# Editing a minibinder against a bacterial DUF1579 domain-containing protein

The binder covered a surface made mostly of strands on its target, a bacterial DUF1579 domain-containing protein. Aromatic and aliphatic side chains lined this surface, with charged residues and loops around them. The 77-residue starting minibinder met it through helices 1 and 2 and the loop between them. All structures and effects on binding described here came from computational prediction, and none was measured in a laboratory.

Target sequence: MAATSAPSGAHDFDFQFGEWRVHHRVKRPATKDWMEFDGTSSVRPVMGGSANVEDNRFDKASGVTRGVALRAFDQETGLWAIWWVDGRAPHGPIDPPVKGRFDKGVGTFYSDGAIDGKAMRVRYTWSRITPRSARWEQAYSFDGEKSWDTNWVMDFERTS

Starting binder sequence: MKKEKRKKVIEKLDELADDLVIKRKIIIYIIIIKIISYLENEDNPDFLKKIYDFLEKNKEYLGDEAEEILEMIEEVI

A model of the two together, with the target as the first chain:
Amino acid sequence: MAATSAPSGAHDFDFQFGEWRVHHRVKRPATKDWMEFDGTSSVRPVMGGSANVEDNRFDKASGVTRGVALRAFDQETGLWAIWWVDGRAPHGPIDPPVKGRFDKGVGTFYSDGAIDGKAMRVRYTWSRITPRSARWEQAYSFDGEKSWDTNWVMDFERTS
Amino acid sequence: MKKEKRKKVIEKLDELADDLVIKRKIIIYIIIIKIISYLENEDNPDFLKKIYDFLEKNKEYLGDEAEEILEMIEEVI
Repeated sequence: MAATSAPSGAHDFDFQFGEWRVHHRVKRPATKDWMEFDGTSSVRPVMGGSANVEDNRFDKASGVTRGVALRAFDQETGLWAIWWVDGRAPHGPIDPPVKGRFDKGVGTFYSDGAIDGKAMRVRYTWSRITPRSARWEQAYSFDGEKSWDTNWVMDFERTS
Repeated sequence: MKKEKRKKVIEKLDELADDLVIKRKIIIYIIIIKIISYLENEDNPDFLKKIYDFLEKNKEYLGDEAEEILEMIEEVI
């Protein structure tokens, strides 16, 4: 008996396959200044299409750095998990993944559970997705999701 | 003098924080936020001692930034 599908999310990141120019904004916590720099992102499917790799280059004034995100879809839960590896510490500990899903063209992902009780959560948001552009945001909450502090924004423009 | 040392340490921590965001080092980022808040608003020395002890015990797992922060805390203790 073939399993009837729940709506499959396995193709939710297909929009991102290819090459991108990325403009970054990162907020400093004390001055509240937004620091800006550019970079690139290259995204390819792996694991037969149920996962993908985002290969990032950050072109900061202090030098070029790199990082890789692995995103994997779990058909049984209908959720994506996202892990990050920092290229400057490739054997360093890897944090638990953020997990989430896309709904109506918006992807929302959370850290798994609260850090130090309910005091802290991380949220990723993918939005404003078109064939040639997208936005990603990271926000932290320190008060049980009553408020969110966005501290990193990426604006993607497709180059191929 | 104490106020100027705190301001200089806050600036160093603030600069380190955006790099930690990019590295997605969440635990160390939270510690930086707590230290900055302390240096701007409080004089509870037990708070900094607790943070110092936590960083010392876990610096191998938290990375090189933990040692940078330890040095900064020592400037204002």

Helix 1 lay against target R28, F37, F58 and W152. The binder's loop residue R24 sat among target W84, Y124, W136 and W152, and helix 2 crossed target I115, M120 and Y140. Each variant was built on the running best and compared with it. Edited positions always refer to the binder.

## Variant 1: D to V at position 18

With D changed to V at position 18, predicted binding improved greatly. In helix 1, the aspartate had formed salt bridges with target R28 and K60. Valine gave these up, stayed against R28 and added packing on target V26 and M35. A small hydrophobic group probably suited these nonpolar neighbors better than a carboxylate, which is costly to strip of water. Binder K25 also gained a salt bridge with target D95. This variant became the running best.

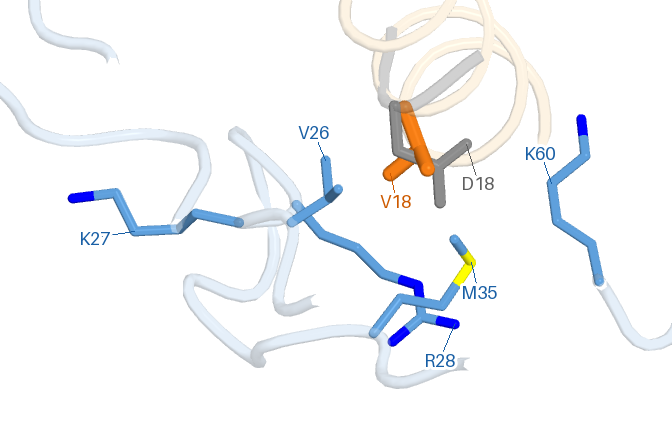
D to V at binder position 18 near target V26, R28, M35 and K60, with the old side chain gray, the new one orange and target residues blue. Here and below, any dashes link polar atoms that lie close in one sampled model; the description keeps to bonds found in a majority of the models.

## Variant 2: V to A at position 21

Carrying V to A at position 21, the binder was predicted to bind about as well as the running best. The helix 1 valine had packed against target V26, N151 and W152, whereas alanine only grazed these and Q138. That packing therefore seemed dispensable. The edit was not kept.

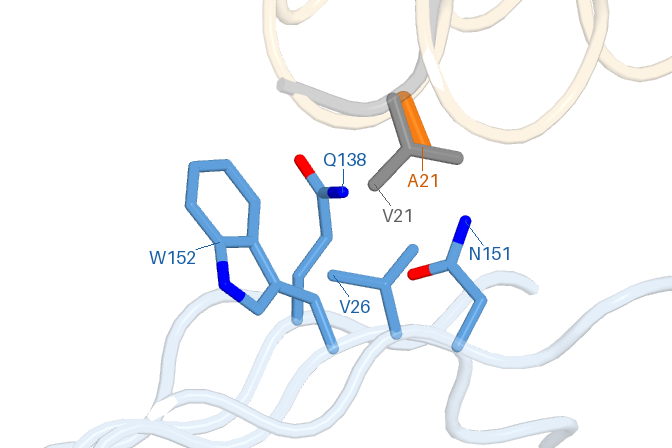
V to A at binder position 21, with target V26, Q138, N151 and W152.

## Variant 3: I to E at position 30, K to Q at 34, Y to H at 61

The binder was altered by I to E at position 30, K to Q at 34 and Y to H at 61, and its modelled grip stayed much as it was. In helix 2, glutamate still lay against target I115 and M120, presumably through its methylene groups, but lost F142. Position 34 and helix 3 position 61 only brushed the target before and after. None of the edits was kept.

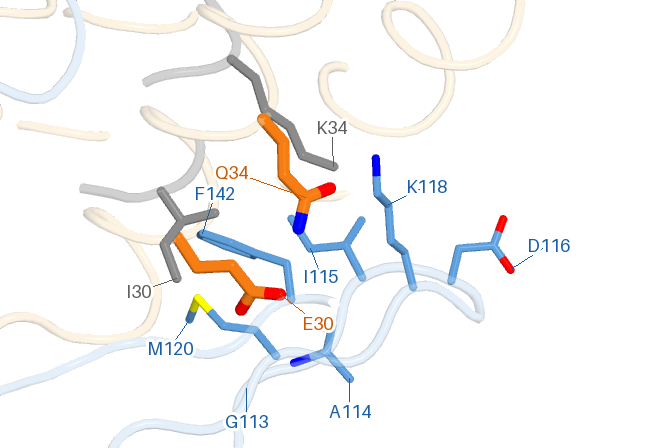
I to E at binder position 30 and K to Q at 34, with target I115, K118, M120 and F142.

## Variant 4: I to M at position 27, Y to E at 29, Y to R at 61

Introducing I to M at position 27, Y to E at 29 and Y to R at 61 brought a decline in predicted binding. In helix 2, methionine kept target I115 but lost M120, and glutamate kept Y140 but lost N151. Position 61 remained marginal. Binder I22 and R24 also lost packing on target W152 and W136, respectively. Thinner hydrophobic contact may explain the decline, though no single edit could be blamed. The variant was dropped.

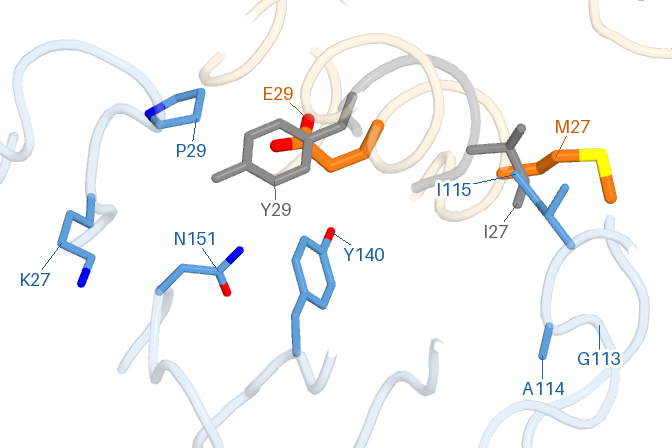
Y to E at binder position 29 and I to M at 27, with target I115, Y140 and N151.

## Variant 5: K to F at position 23, I to Y at 26, Y to W at 61

Together, K to F at position 23, I to Y at 26 and Y to W at 61 rendered the binder less potent in the prediction. Phenylalanine, at the end of helix 1, removed a positive charge near target R88 and added contact with T65. Tyrosine in helix 2 traded target M120 for Y140, and tryptophan packed on P93. However, the salt bridges from binder D19 to target R88 and binder K25 to target D95 disappeared, while binder E65 paired with R88. The bulky rings may have shifted the fit. The variant was dropped.

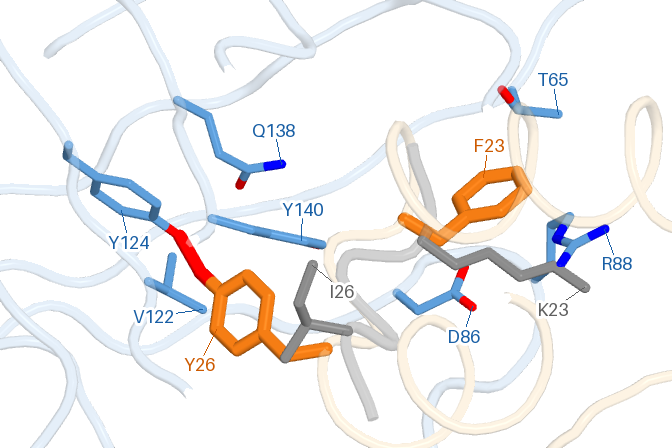
I to Y at binder position 26 and K to F at 23, with target D86, R88, V122 and Y140.

## Variant 6: D to Q at position 14

Given D to Q at position 14, the model expected essentially unaltered binding. The helix 1 aspartate had hydrogen-bonded to the backbone of target A30 and T31, and also to the T31 side chain. Glutamine kept the backbone bonds and packed on P29 in place of R28, suggesting that this loop did not require a negative partner. The edit was not kept.

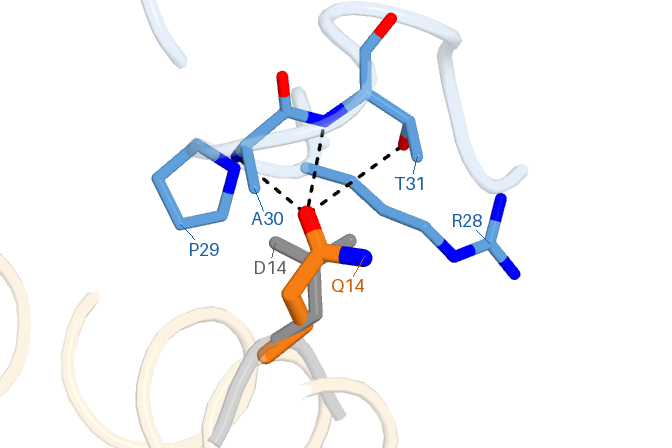
D to Q at binder position 14, with target R28, P29, A30 and T31.

## Variant 7: I to H at position 31

When I was changed to H at position 31, predicted binding hardly moved. The helix 2 isoleucine had only skimmed target I115, and histidine made no lasting contact, so there was probably little to lose. The running best stood.

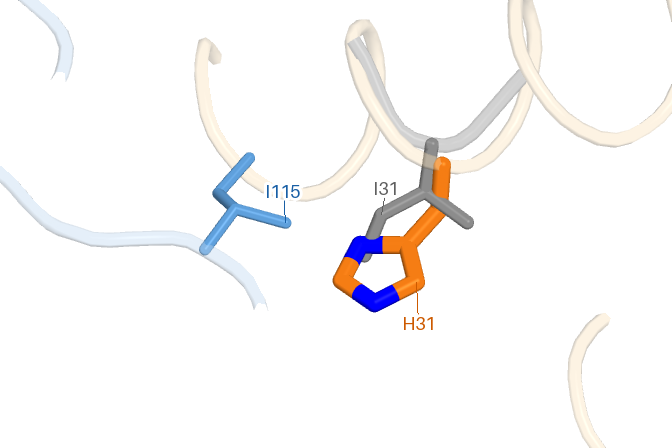
I to H at binder position 31, with target I115.

## Variant 8: V to A at position 21, I to V at 30, E to K at 40

Carrying V to A at position 21, I to V at 30 and E to K at 40, the binder was predicted to be stronger than the running best. Position 21 exchanged its side-chain packing for a backbone hydrogen bond to target Q138. V30 kept target I115 and M120 and traded F142 for Y140. Further along helix 2, K40 hydrogen-bonded to the backbone of target A30, which the glutamate had scarcely reached; lysine can donate such a bond, unlike a carboxylate.

Smaller side chains may have let the helices settle closer, as binder I26 also gained target Q138 and Y140. Alanine alone had been neutral in variant 2, so the gain apparently needed at least one of the other edits. All three were carried forward.

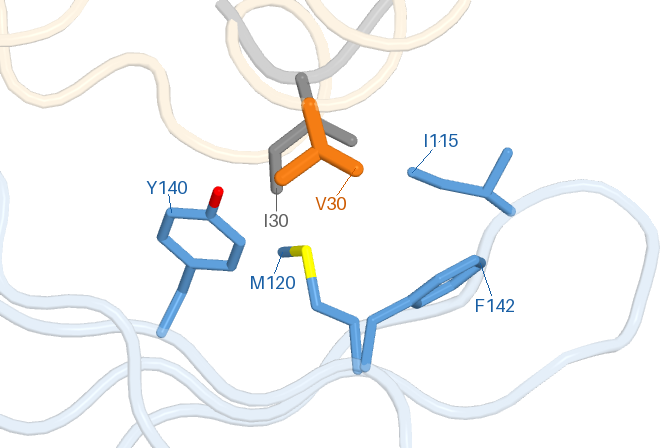
I to V at binder position 30, with target I115, M120, Y140 and F142.

## Variant 9: K to R at position 23

The binder was altered by K to R at position 23, which left its predicted grip about the same. Arginine gained a salt bridge with target D86 and a backbone hydrogen bond to W84 but, like lysine, sat near the positive R88. Binder A21 and I26 lost their contacts with target Q138, perhaps offsetting the gains. The edit was not kept.

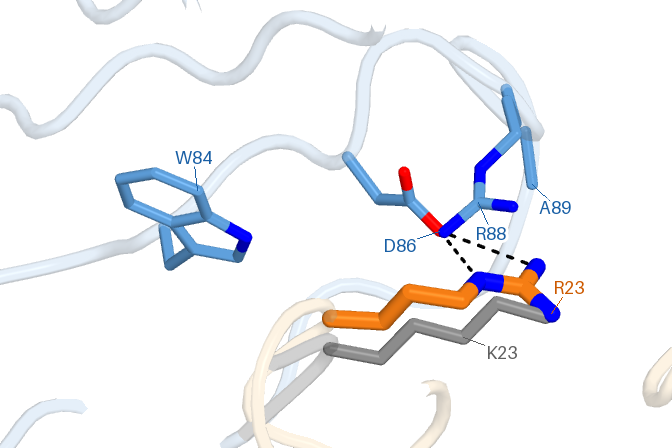
K to R at binder position 23, with target W84, D86 and R88.

## Variant 10: I to M at position 26

Introducing I to M at position 26 gave an improvement in predicted binding. At the start of helix 2, methionine kept the isoleucine's packing on target V122, Q138 and Y140 and exchanged M120 for N151. Its long, flexible, unbranched chain probably followed this surface better than isoleucine, and perhaps better than the rigid tyrosine of variant 5, where other edits clouded the comparison. This variant became the running best.

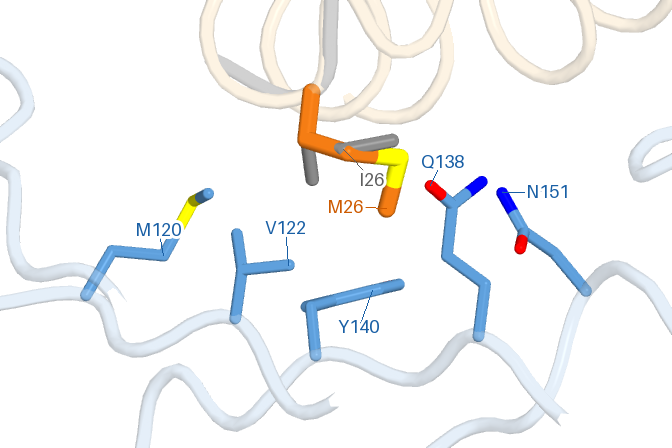
I to M at binder position 26, with target M120, V122, Q138, Y140 and N151.

## Variant 11: I to V at position 36

Changing I to V at position 36 made the modelled binder less potent. Both side chains packed from helix 2 onto target A30, so the contacts did not explain the decline. The shorter valine may have filled the space less snugly. Isoleucine stayed.

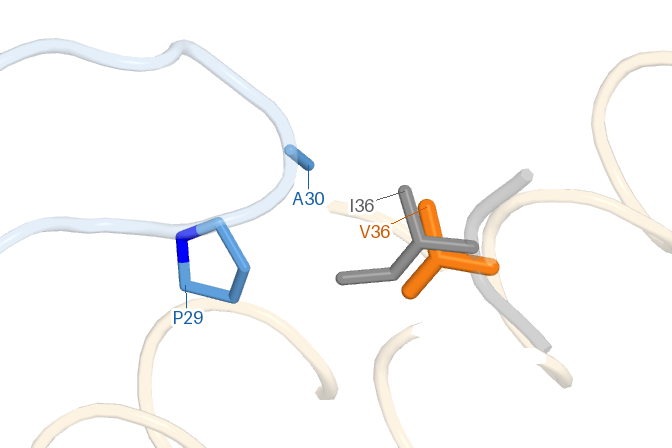
I to V at binder position 36, with target P29 and A30.

## Variant 12: E to K at position 11, I to L at 22, K to E at 49

Given E to K at position 11, I to L at 22 and K to E at 49, the model expected diminished binding. Positions 11 and 49 stayed clear of the target. In helix 1, leucine kept target V26, F37 and W152 but lost F58. Isoleucine's branching may have fitted this aromatic cluster better, although the charge reversals could also have contributed. The variant was dropped.

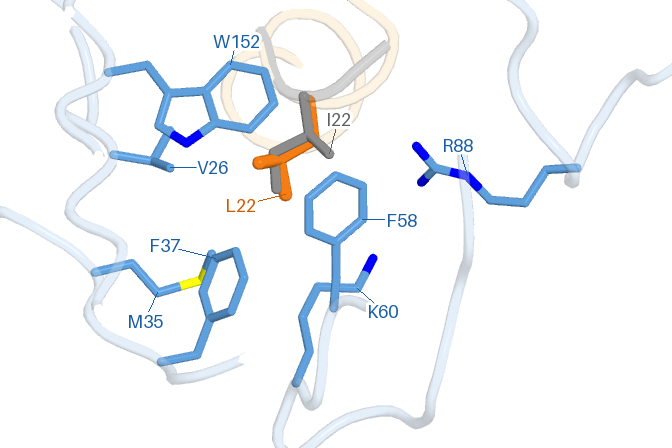
I to L at binder position 22, with target V26, F37, F58 and W152.

## Variant 13: I to V at position 27

With I changed to V at position 27, predicted binding was largely untouched. Valine lost target G113 but held I115 and M120, suggesting that a smaller branched side chain was enough for this hydrophobic patch. The edit was not kept.

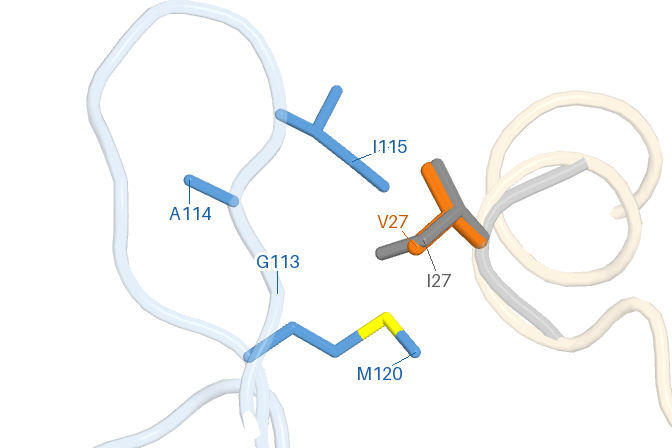
I to V at binder position 27, with target G113, I115 and M120.

## Variant 14: R to K at position 6, D to S at 14, Y to Q at 61

Carrying R to K at position 6, D to S at 14 and Y to Q at 61, the binder was predicted to be on a par with the running best. Position 6 remained away from the target. Serine kept the hydrogen bond to the backbone of target A30 but lost those to T31, and glutamine gave up the tyrosine's packing on P93. These lost contacts appeared to matter little. The running best stood.

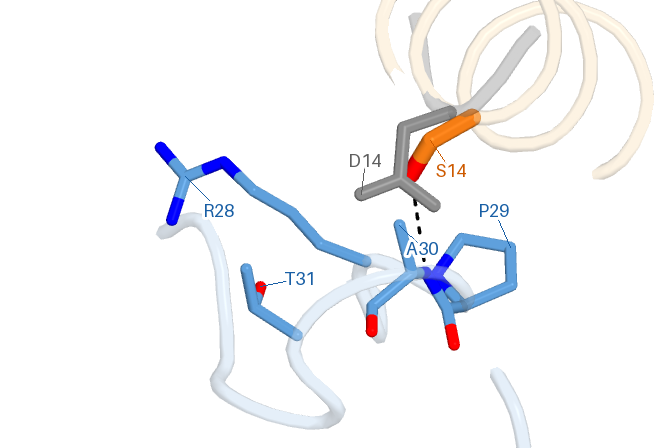
D to S at binder position 14, with target R28, P29, A30 and T31.

## Variant 15: V to Y at position 18, A to M at 21, R to L at 24

The binder was altered by V to Y at position 18, A to M at 21 and R to L at 24, and its predicted grip loosened sharply. The model could not place it reliably, so the new contacts were unknown. Larger side chains at 18 and 21 may have crowded the surface around target V26 and Q138. Leucine also removed an arginine well suited to cation–π interactions with target W84, Y124, W136 and W152. These possibilities could not be separated, and the variant was dropped.

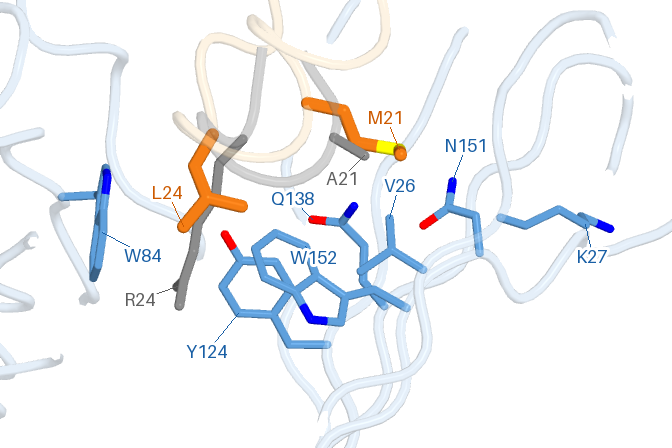
R to L at binder position 24 and A to M at 21, with target W84, Y124, Q138 and W152.

## Variant 16: I to K at position 10, D to N at 14, K to A at 34

Introducing I to K at position 10, D to N at 14 and K to A at 34 produced a steep decline in predicted binding. Local changes were modest. Position 10 still grazed target A30, asparagine lost the bond to the T31 backbone, and alanine gave up a faint contact with F142. Farther away, binder K25 lost target D95, and binder M26 lost target Q138 and N151. The whole fit may have shifted, but the contacts did not reveal which edit was responsible. None was kept.

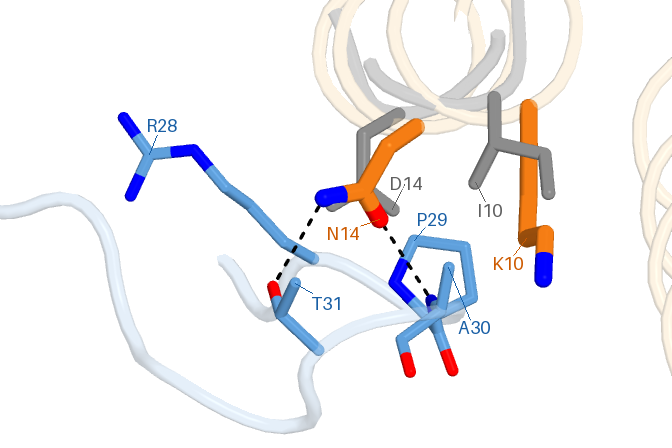
D to N at binder position 14 and I to K at 10, with target R28, P29, A30 and T31.

## Variant 17: L to I at position 70

Changing L to I at position 70 rendered the binder neither more nor less potent in the prediction. This conservative swap lay in helix 4, where neither residue engaged the target. It was not kept.

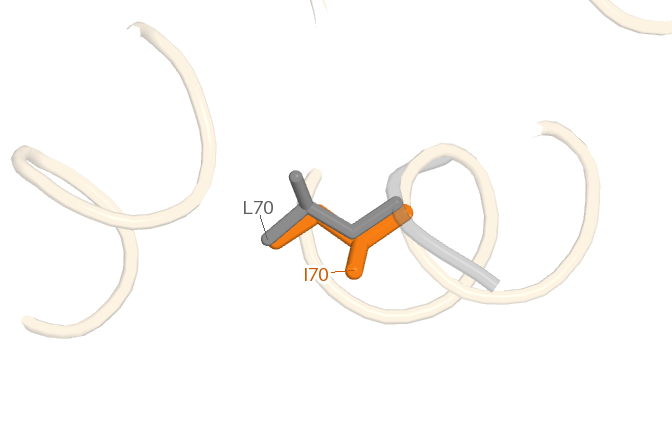
L to I at binder position 70, with no target residue close enough to be drawn.

## Variant 18: D to Y at position 14, K to R at 25, I to M at 27

Given D to Y at position 14, K to R at 25 and I to M at 27, the model expected greatly diminished binding and found no trustworthy arrangement of the complex. The original residues had engaged the target's A30 loop, D95 and the patch around I115, respectively. Tyrosine may have been too bulky for the loop, and M27 had also appeared in the weaker variant 4, but neither was tested alone. The variant was dropped.

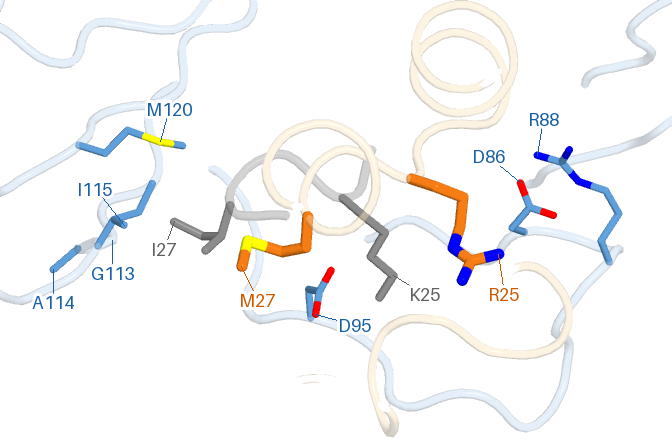
I to M at binder position 27 and K to R at 25, with the variant laid onto the earlier design's pose near target D95, I115 and M120.

## Variant 19: D to S at position 14

With D changed to S at position 14, predicted binding stayed about level. Serine again held the backbone of target A30 while losing R28 and T31. As in variants 6 and 14, the aspartate seemed replaceable by another polar residue, although the A30 bond had not been enough to protect variant 16. The edit was not kept.

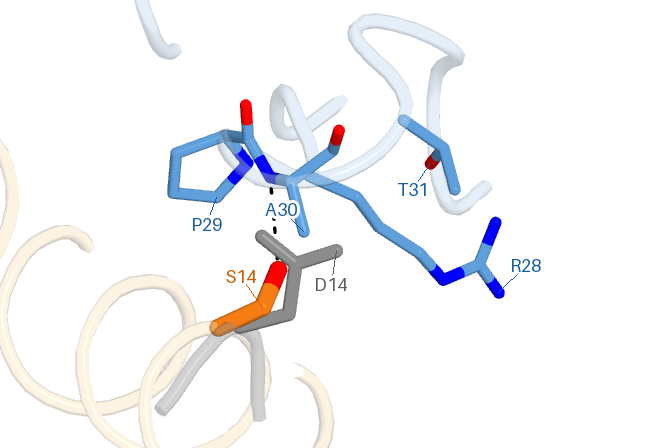
D to S at binder position 14, with target R28, P29, A30 and T31.

## The final design

The overall best was variant 10, which carried D to V at position 18, V to A at 21, I to M at 26, I to V at 30 and E to K at 40. It was predicted to bind far better than the starting design, with a confidently modelled interface.

Final binder sequence: MKKEKRKKVIEKLDELAVDLAIKRKMIIYVIIIKIISYLKNEDNPDFLKKIYDFLEKNKEYLGDEAEEILEMIEEVI

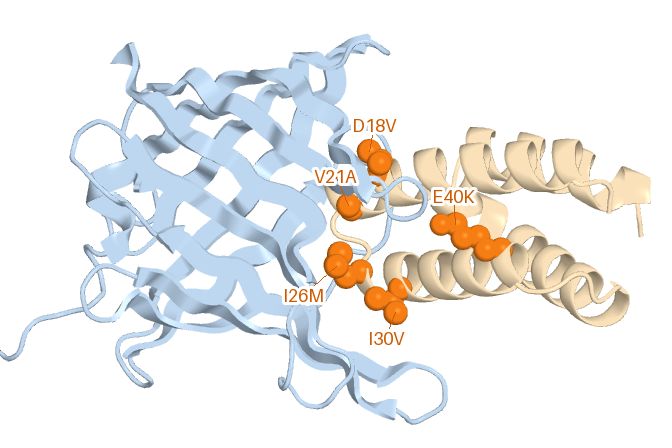
The whole final complex, with the target pale blue, the binder pale orange and the side chains that differ from the start as orange spheres.

## What this target wants from a binder

The predictions favored closely fitted hydrophobic side chains. The clearest cases were valine at binder position 18, against target V26, R28 and M35, and methionine at 26, against target V122, Q138, Y140 and N151. Isoleucine was preferred to valine at 36, beside target A30, and less certainly to leucine at 22, in the target's F37, F58 and W152 cluster. Isoleucine or valine served at 27, on target I115 and M120. Binder A21, V30 and K40 were favored as a set.

Binder R24 in its aromatic pocket, Y29 against target Y140 and K25 paired with target D95 appeared worth preserving, although none was edited alone. Position 14 accepted aspartate, glutamine or serine, each bonding to the target's A30 backbone. Positions 31, 61 and 70 tolerated some substitution without a predicted gain.

The predictions argued against aspartate at 18 despite its salt bridges, and an added salt bridge at 23 brought no benefit. With the caution due to combined edits, they also disfavored bulky aromatics at 14, 18, 23 and 26, methionine at 21 or 27, and the combination of K10, N14 and A34.